# Designing an antibody Fv against a Leptospira anti-sigma factor antagonist

Target sequence: MLIRSEIRENHIVLTVLEDILMDNSRDFHSEFEESMKTGNPEIISFFLGKVKFIDSSGIGIIIKVRNQVREKNGIVNIFGLNKSLNSVFRLSGLDKIVNLYTSEEFLSKYPIFQEFVDQNSK

Starting Fv: VH: EVQLVQSGAEVKKPGASVKVSCKASGYTPGFFADHWVRQAPGQGLEWIGGINLVLDLKYYRRKFQGRVTMTADTSTSTVYMELSSLRSEDTAVYYCARTVLPEGADGTITTYWGQGTLVTVSS VL: DVQVTQSPSSLSASVGDRVTITCRSSQSPLDSSIRSYVSWYLHKPGKAPQLLIYDDDDRASGVPDRFSGSGSGTDFTLTISSLQPEDFATYYCLQEYGYSYTFGQGTKVEIK

The predicted pose of the binder on its target:
Amino acid sequence: MLIRSEIRENHIVLTVLEDILMDNSRDFHSEFEESMKTGNPEIISFFLGKVKFIDSSGIGIIIKVRNQVREKNGIVNIFGLNKSLNSVFRLSGLDKIVNLYTSEEFLSKYPIFQEFVDQNSK
Amino acid sequence: EVQLVQSGAEVKKPGASVKVSCKASGYTPGFFADHWVRQAPGQGLEWIGGINLVLDLKYYRRKFQGRVTMTADTSTSTVYMELSSLRSEDTAVYYCARTVLPEGADGTITTYWGQGTLVTVSS
Amino acid sequence: DVQVTQSPSSLSASVGDRVTITCRSSQSPLDSSIRSYVSWYLHKPGKAPQLLIYDDDDRASGVPDRFSGSGSGTDFTLTISSLQPEDFATYYCLQEYGYSYTFGQGTKVEIK
């Protein structure tokens, strides 16, 4: 199990439970597609607070997922990155095609997830 | 290991354009972004812009907007920088650089540089 | 574009000395969610520049422990804890802000 979902209104938060690497990128994508079958969310937010590593395959799968969401006019957010992963997203330019937030910034925009962030910020 | 090999020196007249190539030889692991930097005689380094091939993203310093174009040919692993409407102030050594991003939280970044290309603009 | 000033413009030091170079920006903070980052480069005549420090205080691959970065906001520092003969070079800070990059004017480090 690579992804755990929580849905509130039209917004789904996908907690990524493992690093996103070549060995699991297909399974990650399959679990993402399965998560999208529940409801019809317009805002998709990936919580990466448990992720320590992303390789080039992992970056590729995030781009693929972002493109799939954008085809349906959805919004892709990413939050909870550690310093090193924030650097990867920023220096690669991924911050230009997805919305990056700290957990505090995420809560400022989406306060309905206050309890989620409180429980997962430890 | 990556080597970045740039095209040879150029002599241009004011008003002309120059296109400098930067070919990556060898394996570039991971994810990377490319940049162009120049150094005019007796001056410091100046960043011109950057390109990410996979994302098709291009960023130019404001003073070069409208005069610089960065392109890539993924089939030959080559990045190009074209500077138009050349002036004598554009005389410089032009460097390409590739920053290879870490694969994961604990990795470090590495930057590879081309050998530089002297562009001389004189009448 | 942000203006970036290094201090000093040049310095002379002996092998074993602690060397400190500062980098100050004229900061243009239009949005508190956009953070600035500083990198440090070493440049020797006839050679390509070399990345030393990125993200304010992270050493690049292969960079010796004597190099360290610190600072925040508009003021950043490169420290060489014990200067070595191979450290004779010009040092540049590079400020990143919102995917815009600006080099400082450089600091020439000369060995006595």

The site on the target, a Leptospira anti-sigma factor antagonist, is largely helical. The heavy chain covers a nonpolar patch that includes target Ile59, Ile63, Val88 and Leu91, while acidic light-chain residues pair with target Lys83 and Arg90.

Residues are numbered sequentially along each chain, not by an antibody convention. All structures and binding outcomes here are predictions, with no experimental measurements behind them.

## The heavy-chain CDR-H3 and CDR-H1 loops

Trial 1. Is heavy-chain Gly107→Ser expected to increase the affinity of the starting design for the target?

Result: Yes, a large increase is expected, and this variant becomes the running best. Neither residue makes a steady target contact, but the surrounding interface rearranges. Heavy-chain Phe31 leaves target Ser92 for target Asp55, Ser56 and Val88, while heavy-chain Leu101 and Pro102 lose contact with target Ser92 and Val88, respectively. Serine is less flexible than glycine, so it may act indirectly by shaping CDR-H3.

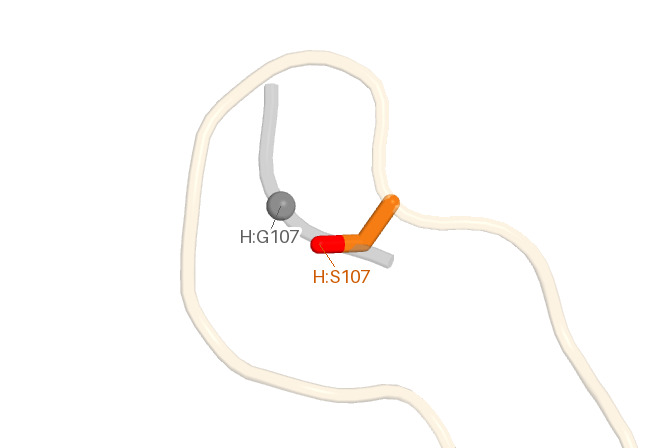
Heavy-chain Gly107→Ser is shown with the old residue gray and the new one orange; target residues, blue in close-ups, are too distant to appear here. These views use one predicted model apiece and draw its polar contacts as dashes; only those that persist from model to model count as bonds in the text.

Trial 2. Does the heavy-chain Phe32→Tyr variant retain, exceed or fall short of the predicted binding of the running best?

Result: It falls short. Phenylalanine grazes target Leu91, whereas tyrosine has no steady contact. The added hydroxyl may be awkward beside this nonpolar patch, though so faint a contact explains little.

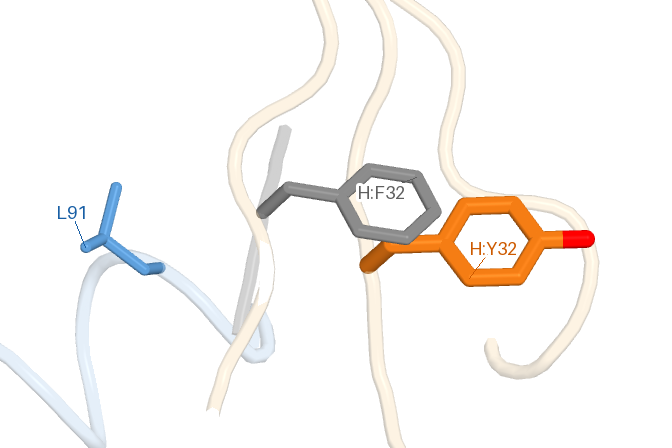
Heavy-chain Phe32→Tyr is shown with target Leu91.

## The light-chain CDR-L1 loop

Trial 3. True or false: would the light-chain Tyr37→His variant outperform the running best in modelled binding?

Result: False; it is predicted to underperform by a wide margin. Tyrosine lies against target Arg90 and hydrogen-bonds to target Asn86. Histidine keeps only the packing, perhaps because it is too short to make the bond. The pose also shifts, and heavy-chain Phe31 gives up the contacts gained in trial 1.

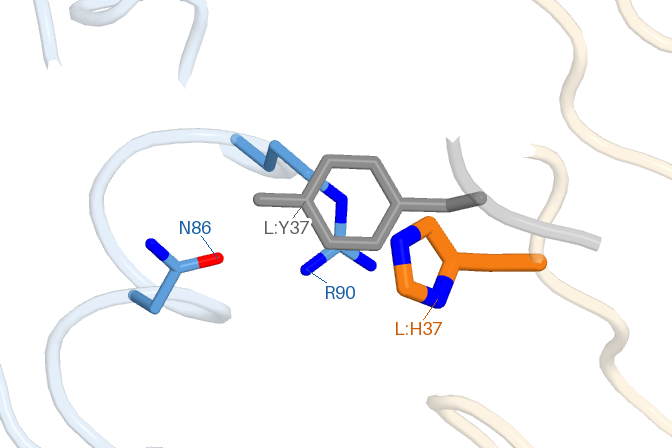
Light-chain Tyr37→His is shown with target Asn86 and Arg90.

Trial 4. Is predicted binding worse or better with light-chain Ser33→Lys?

Result: Worse. Serine brushes target Leu100 and Tyr101; lysine only skims target Glu105, without forming a salt bridge. Elsewhere, heavy-chain Leu55 loses its packing against target Ile97, which may contribute to the decline.

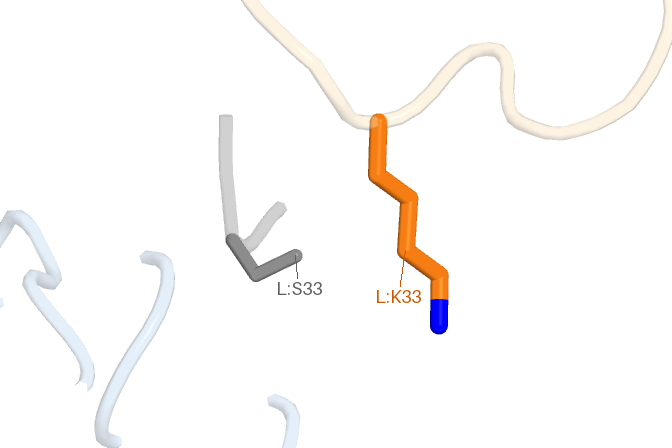
Light-chain Ser33→Lys is shown with the old binder laid onto the new pose.

## The heavy-chain CDR-H3 tip

Trial 5. Would the heavy-chain Ala105→Tyr variant be expected to bind better or worse than the running best?

Result: Worse. Tyrosine turns a glancing contact with target Phe53 into full packing, but heavy-chain Phe31 trades target Asp55 and Val88 for target Ser92. The ring's local gain seems to cost more elsewhere.

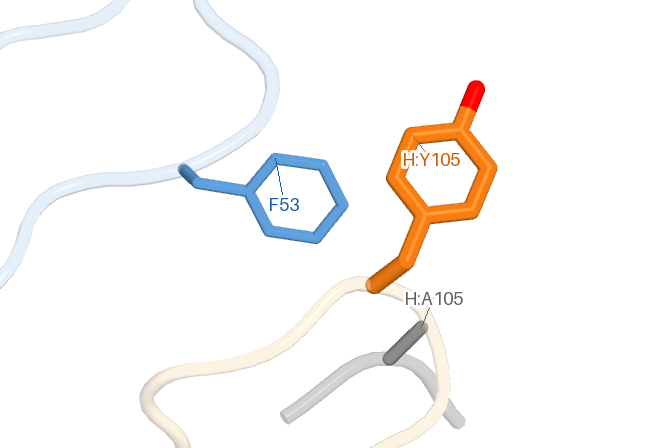
Heavy-chain Ala105→Tyr is shown with target Phe53.

## The acids around target Arg90

Trial 6. Is light-chain Glu96→Asp expected to increase affinity?

Result: No; a decrease is expected. Glutamate forms a salt bridge with target Arg90, despite the like charge of target Asp95 nearby. Aspartate, one methylene shorter, makes no steady contact. The pose shifts, and heavy-chain Phe31 again falls back to target Ser92. Charge without reach appears insufficient.

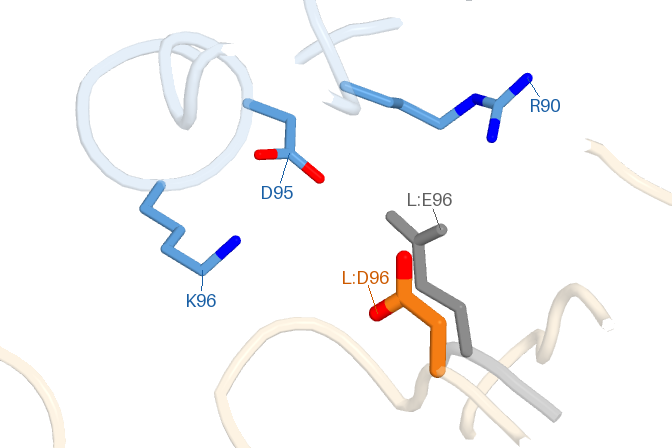
Light-chain Glu96→Asp is shown with target Arg90, Asp95 and Lys96.

Trial 7. Does the light-chain Asp55→Phe variant retain, exceed or fall short of the computed binding of the running best?

Result: It falls short. Aspartate makes a salt bridge with target Arg90, a hydrogen bond to target Ser87 and a backbone hydrogen bond to target Lys83. Phenylalanine simply rests against target Ser87 and Arg90. Light-chain Glu96 gains a salt bridge with target Lys96, but light-chain Tyr37 loses its bond to target Asn86. Packing seems a poor replacement for this polar network.

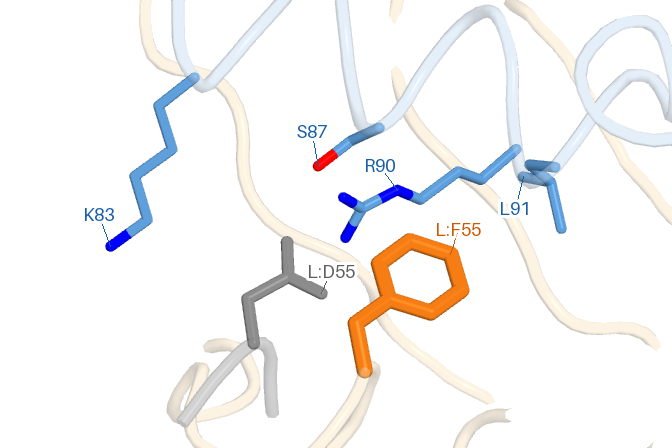
Light-chain Asp55→Phe is shown with target Lys83, Ser87, Arg90 and Leu91.

## The CDR-H2 loop and the light-chain rim

Trial 8. True or false: would the heavy-chain Leu55→Asn variant outperform the running best in predicted binding?

Result: False; the two would roughly tie, so leucine stays. Leucine nestles against target Ile63, Gly93 and Ile97, which asparagine only brushes. Heavy-chain Val54 picks up contact with target Ser92, possibly offsetting the loss.

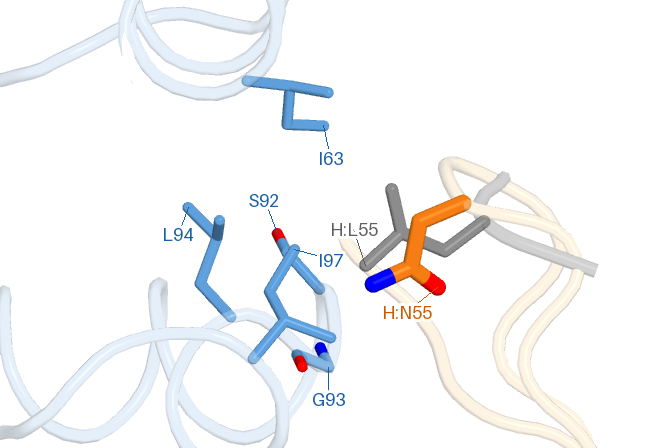
Heavy-chain Leu55→Asn is shown with target Ile63, Ser92, Gly93, Leu94 and Ile97.

Trial 9. Is modelled binding worse or better with light-chain Asp57→Ala?

Result: Neither; it is essentially unchanged, and aspartate stays. Alanine gives up a salt bridge with target Lys83 and makes no steady contact in its place. Light-chain Asp58 also pairs with that lysine, which may make the lost bridge dispensable.

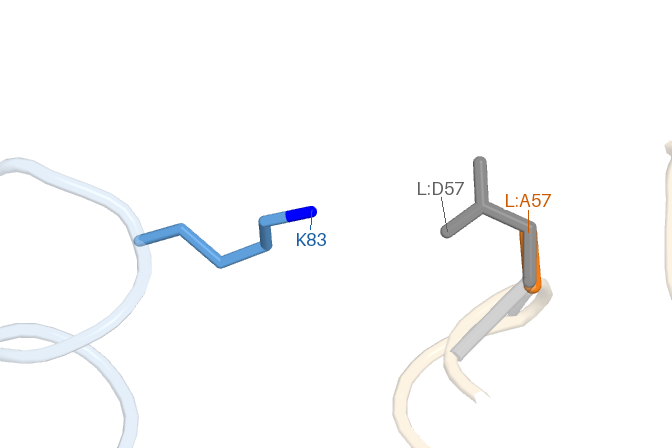
Light-chain Asp57→Ala is shown with target Lys83.

Trial 10. Would the light-chain Ser32→Gly variant be expected to bind better or worse than the running best?

Result: Neither; about the same. Serine only just reaches target Glu105, so glycine, with no steady contact, probably has little to lose.

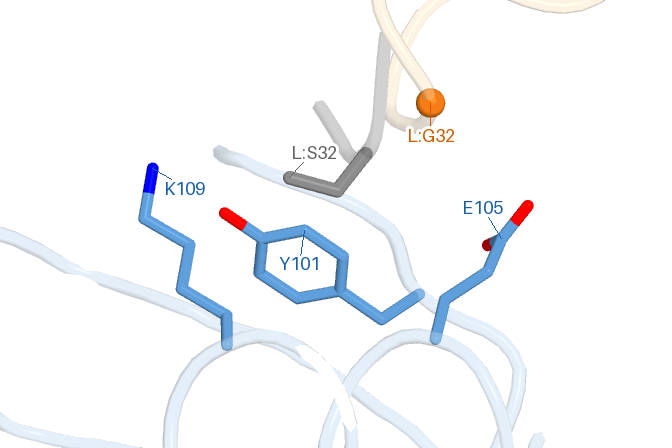
Light-chain Ser32→Gly is shown with target Tyr101, Glu105 and Lys109.

Trial 11. Is light-chain Ser32→Tyr expected to increase affinity?

Result: No; little change is expected, and serine stays. Tyrosine merely grazes target Glu105, as serine does. Tolerance of both glycine and a large ring suggests a roomy position that contributes little.

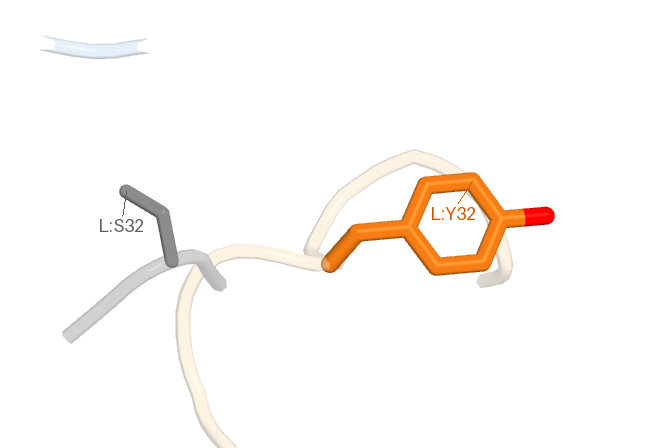
Light-chain Ser32→Tyr is shown with the old binder laid onto the new pose.

## The heavy-chain face from target Ser56 to Lys96

Trial 12. Does the heavy-chain Ile109→Gln variant retain, exceed or fall short of the predicted binding of the running best?

Result: It exceeds it, and the substitution is carried forward. Isoleucine packs against target Leu91, while glutamine touches target Ser87 and Leu91 only lightly. Heavy-chain Glu103, however, gains a hydrogen bond to target Ser56, so the benefit may come from how the loop settles.

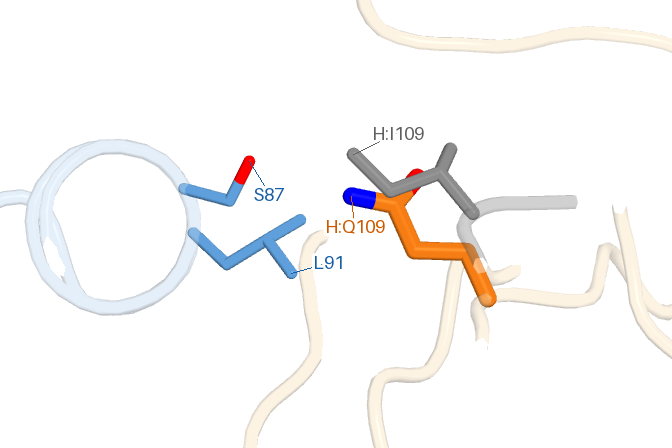
Heavy-chain Ile109→Gln is shown with target Ser87 and Leu91.

Trial 13. True or false: would the heavy-chain Glu103→Val variant outperform the running best in computed binding?

Result: False; it would underperform. Glutamate lies along target Phe53 and Asp55 and hydrogen-bonds to both the backbone and side chain of target Ser56. Valine only skims target Ile54 and Asp55. Its short, nonpolar side chain cannot make those bonds, which likely explains the drop.

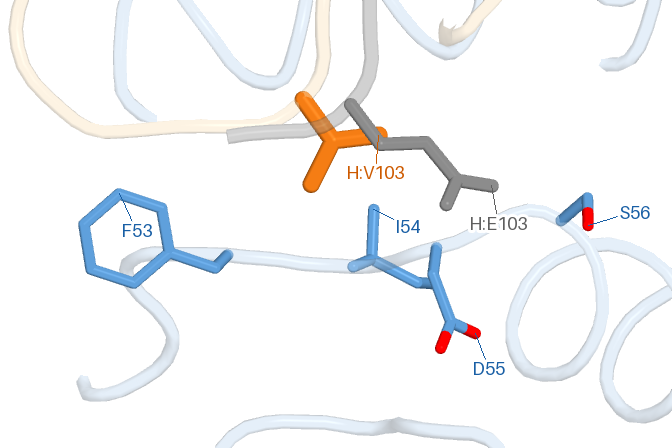
Heavy-chain Glu103→Val is shown with target Phe53, Ile54, Asp55 and Ser56.

Trial 14. Is predicted binding worse or better with heavy-chain Tyr59→Phe?

Result: Neither; it is about the same, and tyrosine stays. Both rings rest against target Lys96, suggesting that the hydroxyl adds little.

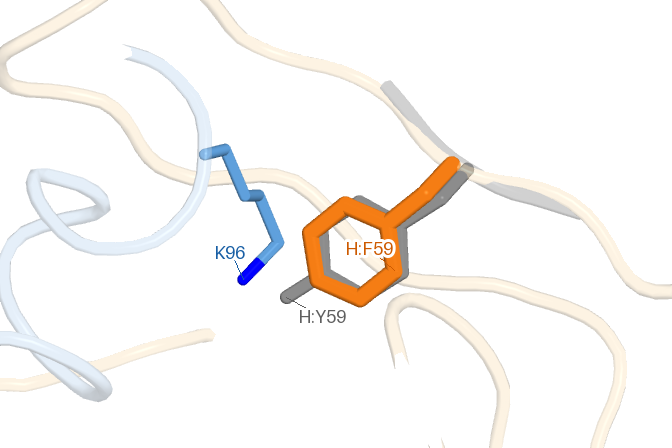
Heavy-chain Tyr59→Phe is shown with target Lys96.

Trial 15. Would the heavy-chain Leu101→Lys variant be expected to bind better or worse than the running best?

Result: Better, and it becomes the running best. Lysine keeps leucine's contact with target Leu91, adds packing against target Ser84 and Val88, and hydrogen-bonds to that serine. A long hydrocarbon stem with a polar tip plausibly suits this mixed surface. Elsewhere, heavy-chain Asn52 gains packing against target Gly93 and a hydrogen bond to target Lys96, and the backbone of heavy-chain Ala105 bonds to target Ser84.

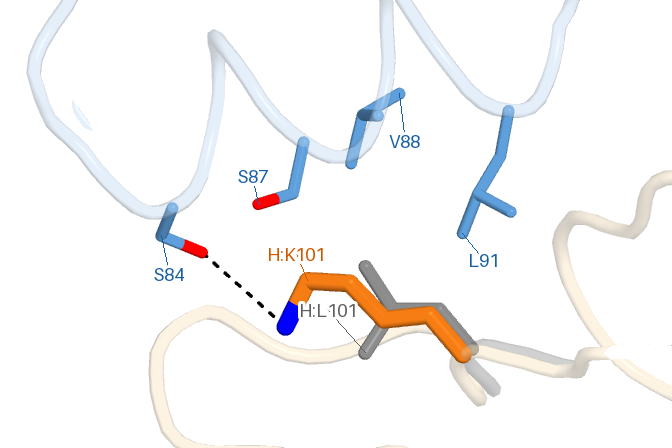
Heavy-chain Leu101→Lys is shown with target Ser84, Ser87, Val88 and Leu91.

Trial 16. Is heavy-chain Thr99→Tyr expected to increase affinity?

Result: No; a decrease is expected. Threonine sits against target Leu91, which the larger tyrosine scarcely contacts. Heavy-chain Asn52 loses its bond to target Lys96, and light-chain Tyr99 its packing against target Asp95. The ring may unsettle the fit, outweighing both a new contact between heavy-chain Lys101 and target Ser87 and the separation of light-chain Glu96 from like-charged target Asp95.

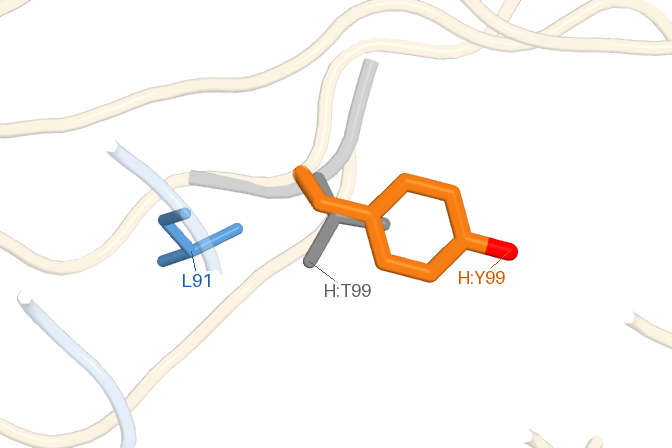
Heavy-chain Thr99→Tyr is shown with target Leu91.

## The whole interface

The overall best design carries heavy-chain Gly107→Ser, Ile109→Gln and Leu101→Lys, all in CDR-H3. It is predicted to bind far better than the starting design, and its interface is modelled with confidence.

Final Fv: VH: EVQLVQSGAEVKKPGASVKVSCKASGYTPGFFADHWVRQAPGQGLEWIGGINLVLDLKYYRRKFQGRVTMTADTSTSTVYMELSSLRSEDTAVYYCARTVKPEGADSTQTTYWGQGTLVTVSS VL: DVQVTQSPSSLSASVGDRVTITCRSSQSPLDSSIRSYVSWYLHKPGKAPQLLIYDDDDRASGVPDRFSGSGSGTDFTLTISSLQPEDFATYYCLQEYGYSYTFGQGTKVEIK

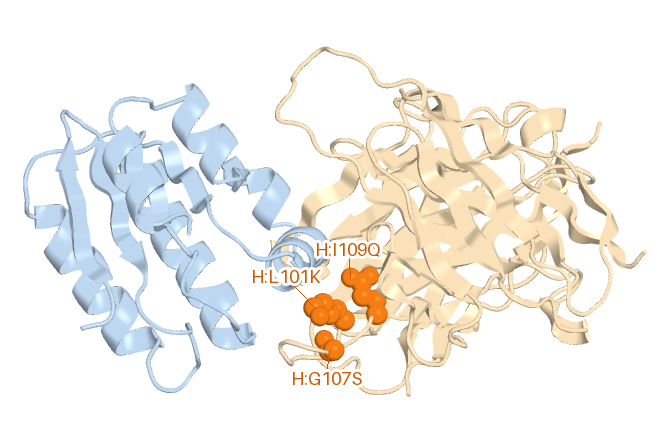
The final complex is shown with the target pale blue, the binder pale orange and the substituted side chains as orange spheres.

In the light chain, the predictions favor a polar network around target Arg90: an aspartate at light-chain position 55, the full reach of glutamate at 96, and a tyrosine at 37 that bonds to target Asn86.

In the heavy chain, they favor lysine at 101, spanning target Ser84, Val88 and Leu91, and glutamate at 103, bonded to target Ser56. Heavy-chain Ser107 and Gln109 appear to help indirectly, and the better designs keep heavy-chain Phe31 against target Asp55, Ser56 and Val88. Heavy-chain positions 55 and 59 and light-chain positions 32 and 57 tolerate the substitutions tried.

The predictions disfavor tyrosine at heavy-chain positions 32, 99 and 105, lysine at light-chain position 33, and shorter or nonpolar replacements that break the polar contacts with target Ser56, Asn86 or Arg90.